Biochemist: The target is the FAD/FMN-containing dehydrogenase from Saccharopolyspora, and the binder is a 63-residue miniprotein.
Target sequence: MTRRDAERSLGSAELAAGLADGEWVEPWYGVVVPAARAHDPLTRASAALLRAGPHSVLSGATAAAIHGCNSAADGVVHVTIPYDRELRSQPDLAVHQAWIRECDVVELDGLRTQALDVAITEMLCTGPQRSALDCLEQALAQLGETAERFRMLVAERLMRRRDRRGTRKAAALLQLAWSKPRGELVGGVR
Starting binder sequence: MRRSIAIRRLGDDVVLYVPAELLEAYLRRRGRPVPENPGFGFYLPLPDREAAERARAELRELA

Co-folded model of the target and the binder:
């Protein structure tokens, strides 16, 4: 919850006492969370959205994790804010700016989150290659029979992306996941 | 806790977002393999919206 909301709910004295005795922590300025939940990824994601402000969205590896696609944990929460906002990245909070279309935002567990295909596309273009591949492969594994249509959605996102930086790398990584050993083909030959 | 069980579309495909806490129970009832590390949630593809609504109702009973 925001510090302001915590003050309204608990009272200033109670909040100050809780912060002093470690019952509450403030991971980022103006946001307090219970110490018992401070390392919980959903709690951290919620706190990051509160810090980033209205119209922000979880993005990149954080959004992928909300969708069930995990990469190696580094403790960093990724958020994207609209271009008319400013917020500097800070320890454990990576802040990106982009034009955010509401049709590309999903609300899961009360959290504004980039749609899965958008998040995977962003990771392929700008993120660490291993993390992007791990998340892409997990998405394909979850989707099973619909995995190939998902690849096409990501390929289409790459084609339409206005920022062309990283798209050649992303296309190569997308193809690499396609070319990984798939021991049986559809249809069971061999 | 308020976990989402959400019917979504990925292109033309209907998928159901399932919280990890409910995923094991749901898949075991259907005799399907349970993923080892589903993260916070998991997408289940379903043939149509009516199937997704029935699955969501079943999952809400498990919650």
């Amino acid at each position: 919850m925001t510090r302001r909301d915590a003050e309204r709910s608990l009272g200033s004295a109670e909040l100050a006492a809780g912060l002093a005795d470690g019952e509450w922590v403030e991971p980022w300025y103006g946001v307090v969370v219970p110490a018992a939940r401070a390392h919980d990824p959903l709690t951290r994601a919620s706190a990051a959205l509160l810090r980033a402000g209205p119209h922000s969205v979880l993005s990149g590896a954080t959004a992928a994790a909300i969708h069930g696609c995990n990469s190696a944990a580094d403790g960093v929460v990724h958020v994207t804010i609209p271009y008319d906002r400013e917020l500097r990245s800070q320890p454990d909070l990576a802040v990106h700016q982009a034009w955010i279309r509401e049709c590309d935002v999903v609300e899961l567990d009360g959290l504004r989150t980039q749609a899965l295909d958008v998040a995977i596309t962003e990771m392929l273009c700008t993120g660490p290659q291993r993390s992007a591949l791990d998340c892409l492969e997990q998405a394909l594994a979850q989707l099973g029979e619909t995995a190939e249509r998902f690849r096409m959605l990501v390929a289409e996102r790459l084609m339409r992306r206005r920022d062309r930086r990283g798209t050649r790398k992303a296309a190569a990584l997308l193809q690499l996941a396609w070319s990984k050993p798939r021991g049986e083909l559809v249809g069971g030959v061999r | 806790m308020r976990r989402s069980i959400a019917i979504r579309r990925l292109g033309d495909d209907v998928v159901l977002y399932v919280p990890a806490e409910l995923l094991e129970a749901y898949l075991r009832r259907r005799g399907r393999p349970v993923p080892e590390n589903p993260g916070f949630g998991f997408y289940l593809p379903l043939p149509d919206r009516e199937a997704a609504e029935r699955a969501r109702a079943e999952l809400r009973e498990l919650a």
Every structure and every verdict on binding here comes from computational prediction; none of it has been measured at the bench.
The first candidate makes one replacement, P19R, in the binder's second strand. How does it compare with the starting design, our first reference?

Structural biologist: It is a much poorer predicted binder, so the starting design remains the reference. Pro19 has no steady contact with the target, and with Arg19 the model no longer settles on a trustworthy placement of the binder. A compact, rigid residue has become a long, charged one, but the contacts don't explain why that should matter so much.

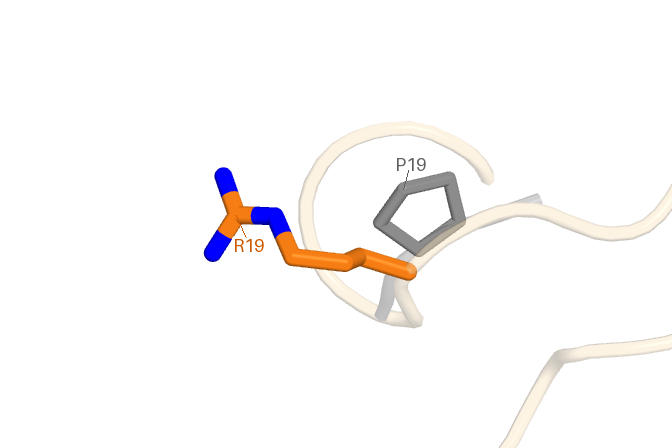
Close-up of P19R laid onto the earlier design's pose, with the old side chain gray and the new one orange; no target residue, which would be blue, is close enough to be drawn. Only one of the repeated predictions is pictured each time, with dashes for its possible hydrogen bonds; the description keeps to bonds found in a majority of the models.

Biochemist: The next candidate keeps P19R and adds N37R, in the loop before the third strand. What happens with the two together?

Structural biologist: Predicted affinity is again far lower than the reference's, and the starting design stays in place. Asn37, like Pro19, has no lasting contact with the target, and the double variant has no reliable docked position either. P19R is present in both candidates so far, so this pair can't show what N37R does by itself.

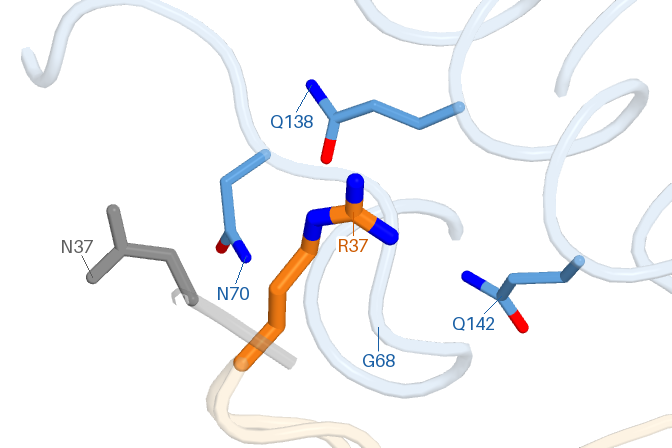
Close-up of N37R, with target residues Gly68, Asn70, Gln138 and Gln142.

Biochemist: Now a single replacement in the same loop, G39A, made on the starting design. What does one extra methyl group do?

Structural biologist: It is predicted to impair binding severely, and the reference doesn't change. Gly39 only grazes the target's Asn70, and with Ala39 the predicted placement becomes unreliable. Alanine is still small, and so slight a contact doesn't account for so large a drop.

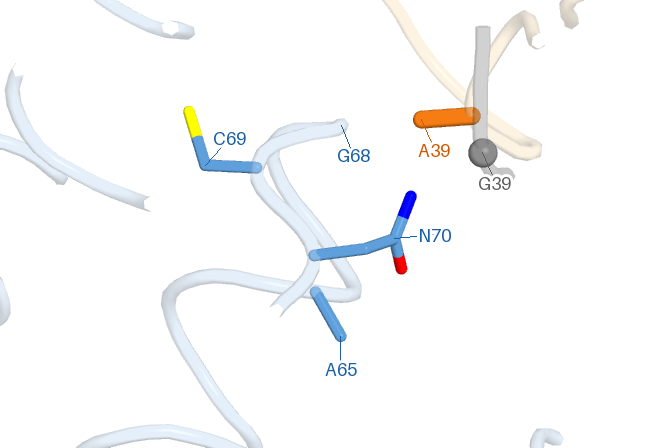
Close-up of G39A laid onto the earlier design's pose, with target residues Ala65, Gly68, Cys69 and Asn70.

Biochemist: The following candidate has G39A again, this time with L46F, in the loop after the third strand. Does the combination behave differently?

Structural biologist: It does: the pair is a better predicted binder than the starting design and becomes the new reference. Ala39 keeps the light touch on Asn70, while position 46 has no steady target contact as leucine or as phenylalanine. Elsewhere, the binder's Arg3 now also rests against the target's Leu42. Since G39A alone did badly, adding L46F seems to be what rescues it, perhaps through the binder's own packing, as phenylalanine is larger and aromatic. L46F has not been tried without Ala39.

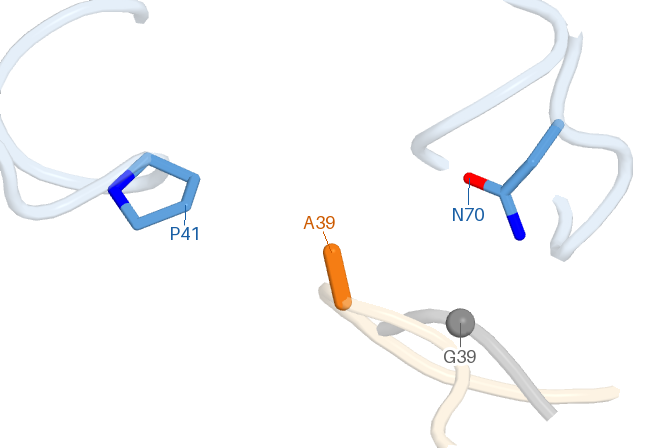
Close-up of G39A in the paired candidate, with target residues Pro41 and Asn70.

Biochemist: On that reference, two neighbors in the third strand change together: G41F and F42R. What do the predictions say?

Structural biologist: The modelled interaction gets much weaker, so both replacements are dropped. Gly41 lies lightly against the target's Ile66, His67 and Gly68, and Phe42 sits against Gln142. With both changed, no dependable pose remains. A bulky ring in place of glycine may crowd a surface that is already close, but the pair doesn't show which replacement does the damage.

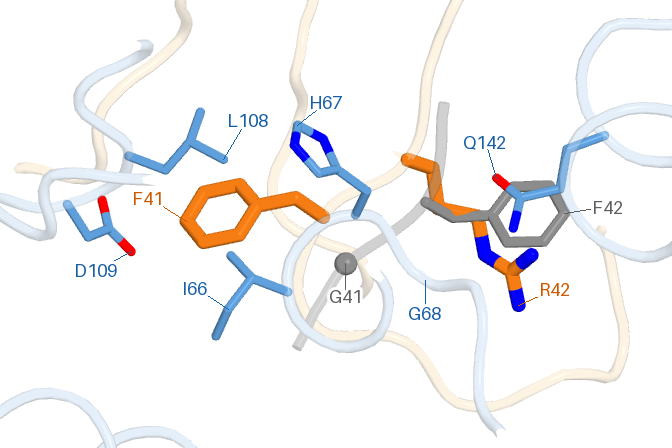
Close-up of G41F and F42R, with target residues Ile66, His67, Gly68, Leu108, Asp109 and Gln142.

Biochemist: N37R comes back, now without P19R and on the current reference. How does it fare?

Structural biologist: It is a far better predicted binder, and it becomes the reference, which now carries G39A, L46F and N37R. Arg37 makes no steady contact with the target, just like the asparagine before it. The one gain is at a distance: the binder's Tyr17 now packs against the target's Ile66 as well as Leu108. That contact may contribute, but how a charged residue at 37 brings it about isn't visible in the contacts.

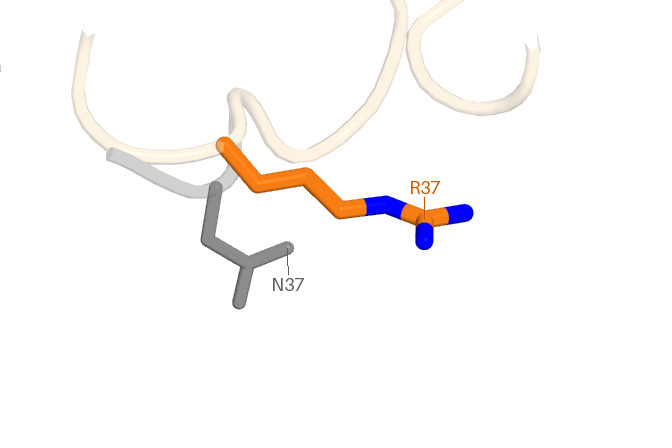
Close-up of N37R, where no target residue is close enough to be drawn.

Biochemist: The next candidate joins S4V, near the start of the chain, with F42Y in the third strand. Both are modest changes in size. What is the result?

Structural biologist: Predicted affinity falls a long way, and the reference stands. Ser4 lies against the target's Leu108 and Asp109; its backbone hydrogen-bonds to Asp109, and its side chain hydrogen-bonds to that residue's backbone. Phe42 covers part of Gln142. The double variant has no confident placement. Valine can't make the serine side chain's hydrogen bond, which is a likely part of the loss, though F42Y may share the blame.

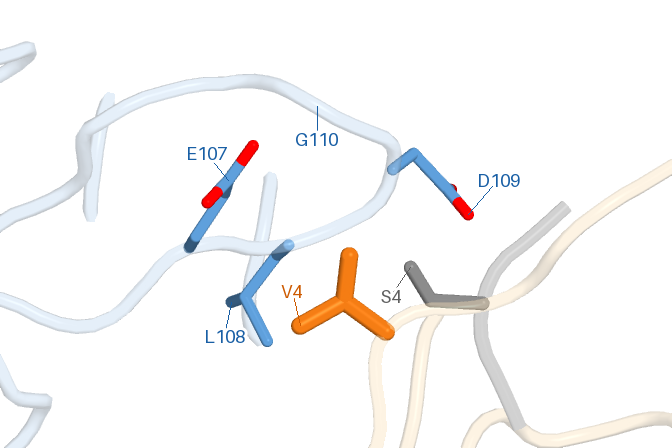
Close-up of S4V, with target residues Glu107, Leu108, Asp109 and Gly110.

Biochemist: Next, A6Y in the first strand comes together with G41S in the third. What does the model make of them?

Structural biologist: This is a much poorer predicted binder, and neither replacement is kept. Ala6 just meets the target's Leu108, and Gly41 lightly touches Ile66, His67 and Gly68. The variant has no trustworthy pose. Both replacements add bulk where a small residue sits near the target, so crowding is a reasonable guess, but the two effects can't be separated.

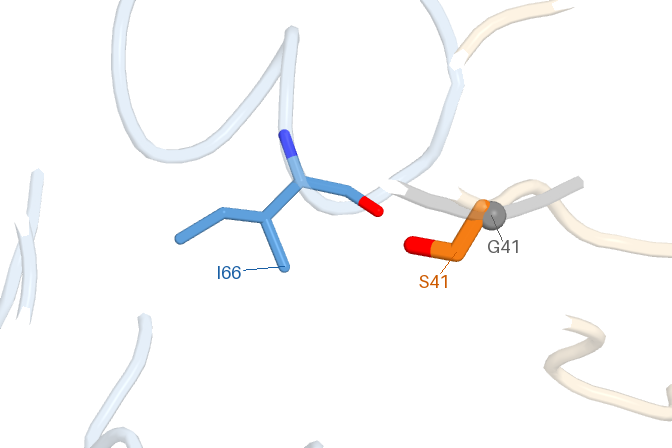
Close-up of G41S laid onto the earlier design's pose, with target residue Ile66.

Biochemist: Two tyrosines change in the next candidate, Y17F in the second strand and Y43N in the third. What follows?

Structural biologist: The pair is predicted to impair binding strongly, so the reference holds. The side chain of Tyr17 hydrogen-bonds to the backbone of the target's Ile66, and its ring packs against Ile66 and Leu108; Phe17 keeps only Leu108. Tyr43 hydrogen-bonds to His67, packs against His67 and Leu116, and pairs through its backbone with Gln142. Asn43 keeps both hydrogen bonds but loses the packing. The binder also shifts: Leu10 gains Phe150 and Leu153, while Met1 leaves Asp109 and Arg3 leaves Leu42. Losing a hydroxyl at 17 and an aromatic ring at 43 plausibly costs more than Leu10 gains, with the shares unknown.

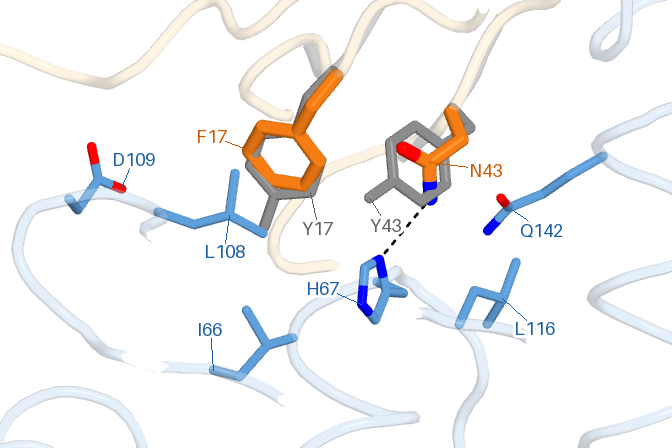
Close-up of Y43N and Y17F, with target residues Ile66, His67, Leu108, Asp109, Leu116 and Gln142.

Biochemist: Back in the loop before the third strand, E36D and P38N arrive together. E36D even keeps the negative charge. How does the candidate do?

Structural biologist: Its modelled interaction is much weaker than the reference's, and it isn't carried forward. Position 36 has no steady target contact before or after. Pro38 brushes Gly68 and Asn70, and Asn38 brushes those two plus Ala65 and Cys69. Despite these extra light touches, Tyr17 loses its packing against Ile66. That loss may be part of the answer, but the pair doesn't say which replacement causes it.

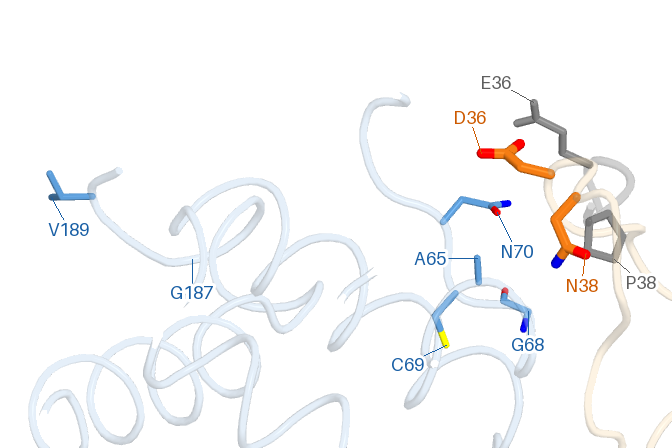
Close-up of P38N and E36D, with target residues Ala65, Gly68, Cys69, Asn70, Gly187 and Val189.

Biochemist: One residue earlier in that loop, P35D is tried alone. What does it do?

Structural biologist: It makes a far poorer predicted binder, and the reference remains. Neither Pro35 nor Asp35 has a steady contact with the target, yet two contacts disappear elsewhere: Met1 with Asp109, and Tyr17 with Ile66. Proline restricts the backbone, so replacing it may let the loop settle differently and disturb its surroundings.

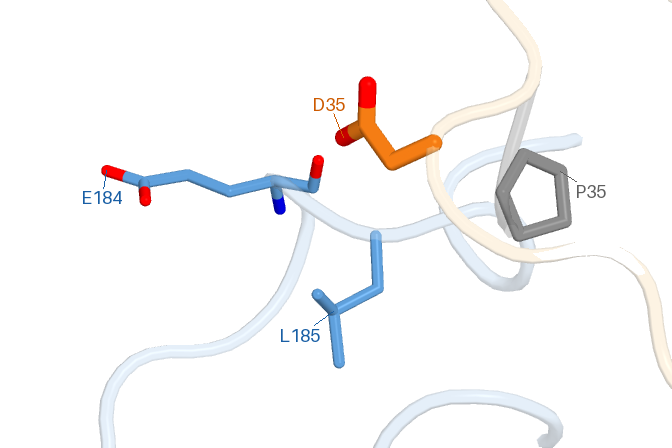
Close-up of P35D, with target residues Glu184 and Leu185.

Biochemist: Position 43 is revisited with a single replacement, Y43G. What is the outcome this time?

Structural biologist: Predicted affinity is far lower, and Tyr43 stays. The replacement removes the whole side chain, and with it the means to hydrogen-bond to His67 and to pack against His67 and Leu116. No reliable pose is left. Here the change stands alone, so the drop belongs to position 43, and the missing aromatic side chain is the likely reason.

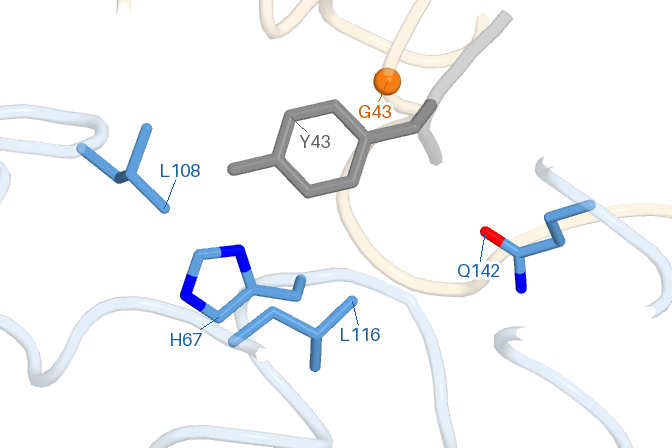
Close-up of Y43G, with target residues His67, Leu108, Leu116 and Gln142.

Biochemist: M1F and A6L are next, both putting larger nonpolar side chains near the start of the chain. Do they help or hurt?

Structural biologist: They hurt: the candidate is a poorer predicted binder, though not drastically so, and the reference is kept. Leu6 packs properly against the target's Leu108, where Ala6 only met its edge, and Ala39 gains Pro41. Against that, Phe1 has no steady contact where Met1 had Asp109, and Tyr17 loses Ile66. The new nonpolar contact apparently doesn't repay those losses, but the separate effects remain unknown.

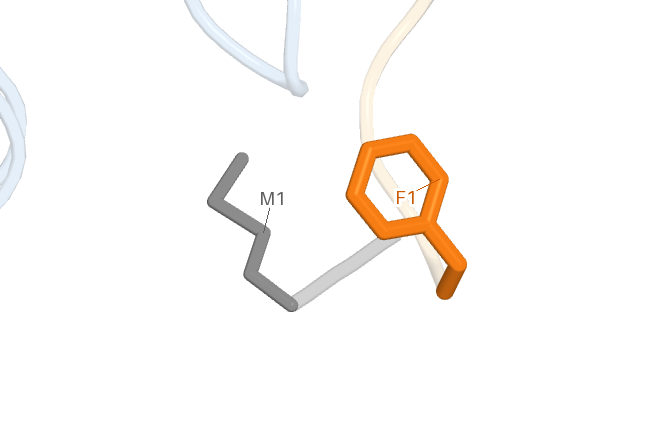
Close-up of M1F, with the old binder laid onto the new pose and no target residue close enough to be drawn.

Biochemist: P45V, at the end of the third strand, swaps one nonpolar residue for another. How does it compare?

Structural biologist: It is predicted to bind much less well, so Pro45 is retained. Pro45 packs against the target's Leu143, and the valine variant has no dependable placement. Both side chains are nonpolar, so greasiness alone doesn't explain the drop; proline's rigid ring may be what matters.

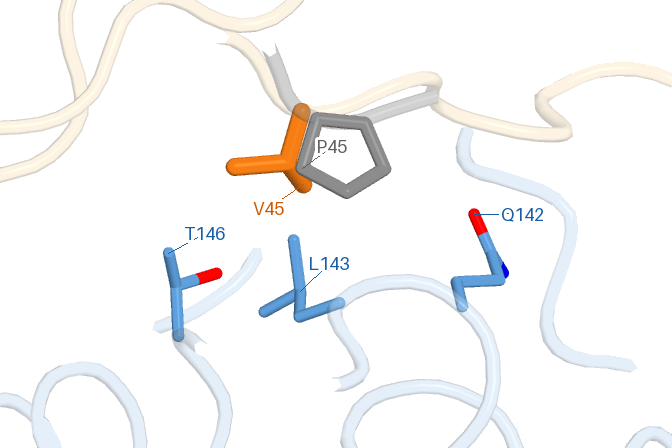
Close-up of P45V laid onto the earlier design's pose, with target residues Gln142, Leu143 and Thr146.

Biochemist: Position 36 changes again, alone this time: E36L, a charged residue for a nonpolar one. What does the prediction show?

Structural biologist: The modelled interaction becomes much weaker, and Glu36 stays. Neither side chain has a steady target contact, but Tyr17 again loses Ile66. The contacts don't show how a change at 36 reaches that far.

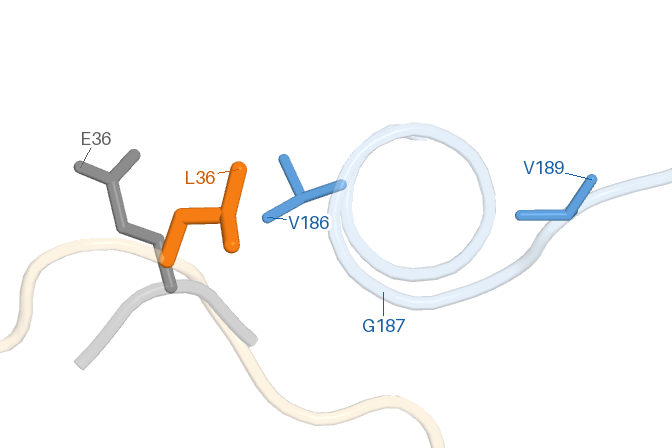
Close-up of E36L, with target residues Val186, Gly187 and Val189.

Biochemist: That was the last candidate. Which design finishes as the best?

Structural biologist: The one carrying G39A, L46F and N37R, which is a far better predicted binder than the starting design and has a confidently predicted interface.
Final binder sequence: MRRSIAIRRLGDDVVLYVPAELLEAYLRRRGRPVPERPAFGFYLPFPDREAAERARAELRELA

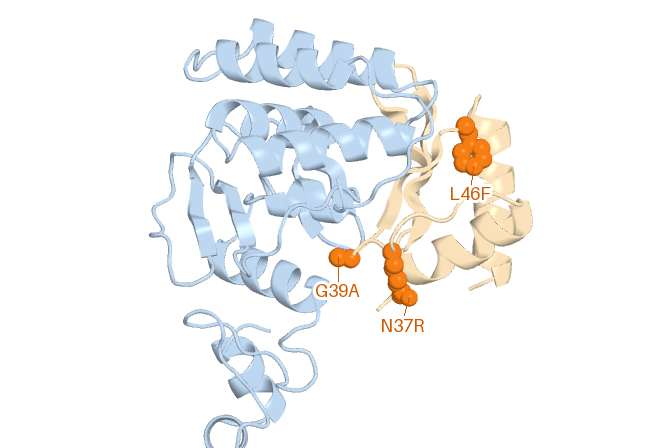
The whole final complex, with the target pale blue, the binder pale orange, and the side chains that differ from the start shown as orange spheres.

Biochemist: So what does this target want from a binder, as far as the predictions go?

Structural biologist: They favor an aromatic residue that can also hydrogen-bond at position 43, facing His67 and Leu116. Glycine fails there alone, and asparagine fails alongside Y17F. Tyrosine also looks well suited to position 17, against Ile66 and Leu108, though its only test came in that same pair. Serine at 4 suits Asp109 and proline at 45 suits Leu143; the evidence for serine is weaker because S4V came with F42Y.

Charge matters in the model too: Arg3 forms a salt bridge with Asp109, and Asp13 forms one with Arg149. Phe40 covers a nonpolar patch of Pro41, Leu42, Ala65 and Ile66, while Arg8 meets Val106 and Leu10 meets Leu143. None of these five was varied, so keeping them is sensible rather than proven.

The predictions advise against enlarging Gly41, though both attempts included a second change. They also disfavor P19R, P35D and E36L, none of which alters a steady contact at its own position. Residues away from the interface can matter as much as those in it: N37R helps greatly without touching the target, and G39A helps only alongside L46F. When testing a replacement, then, check whether distant contacts survive, especially Tyr17 with Ile66, and try it alone before assigning credit.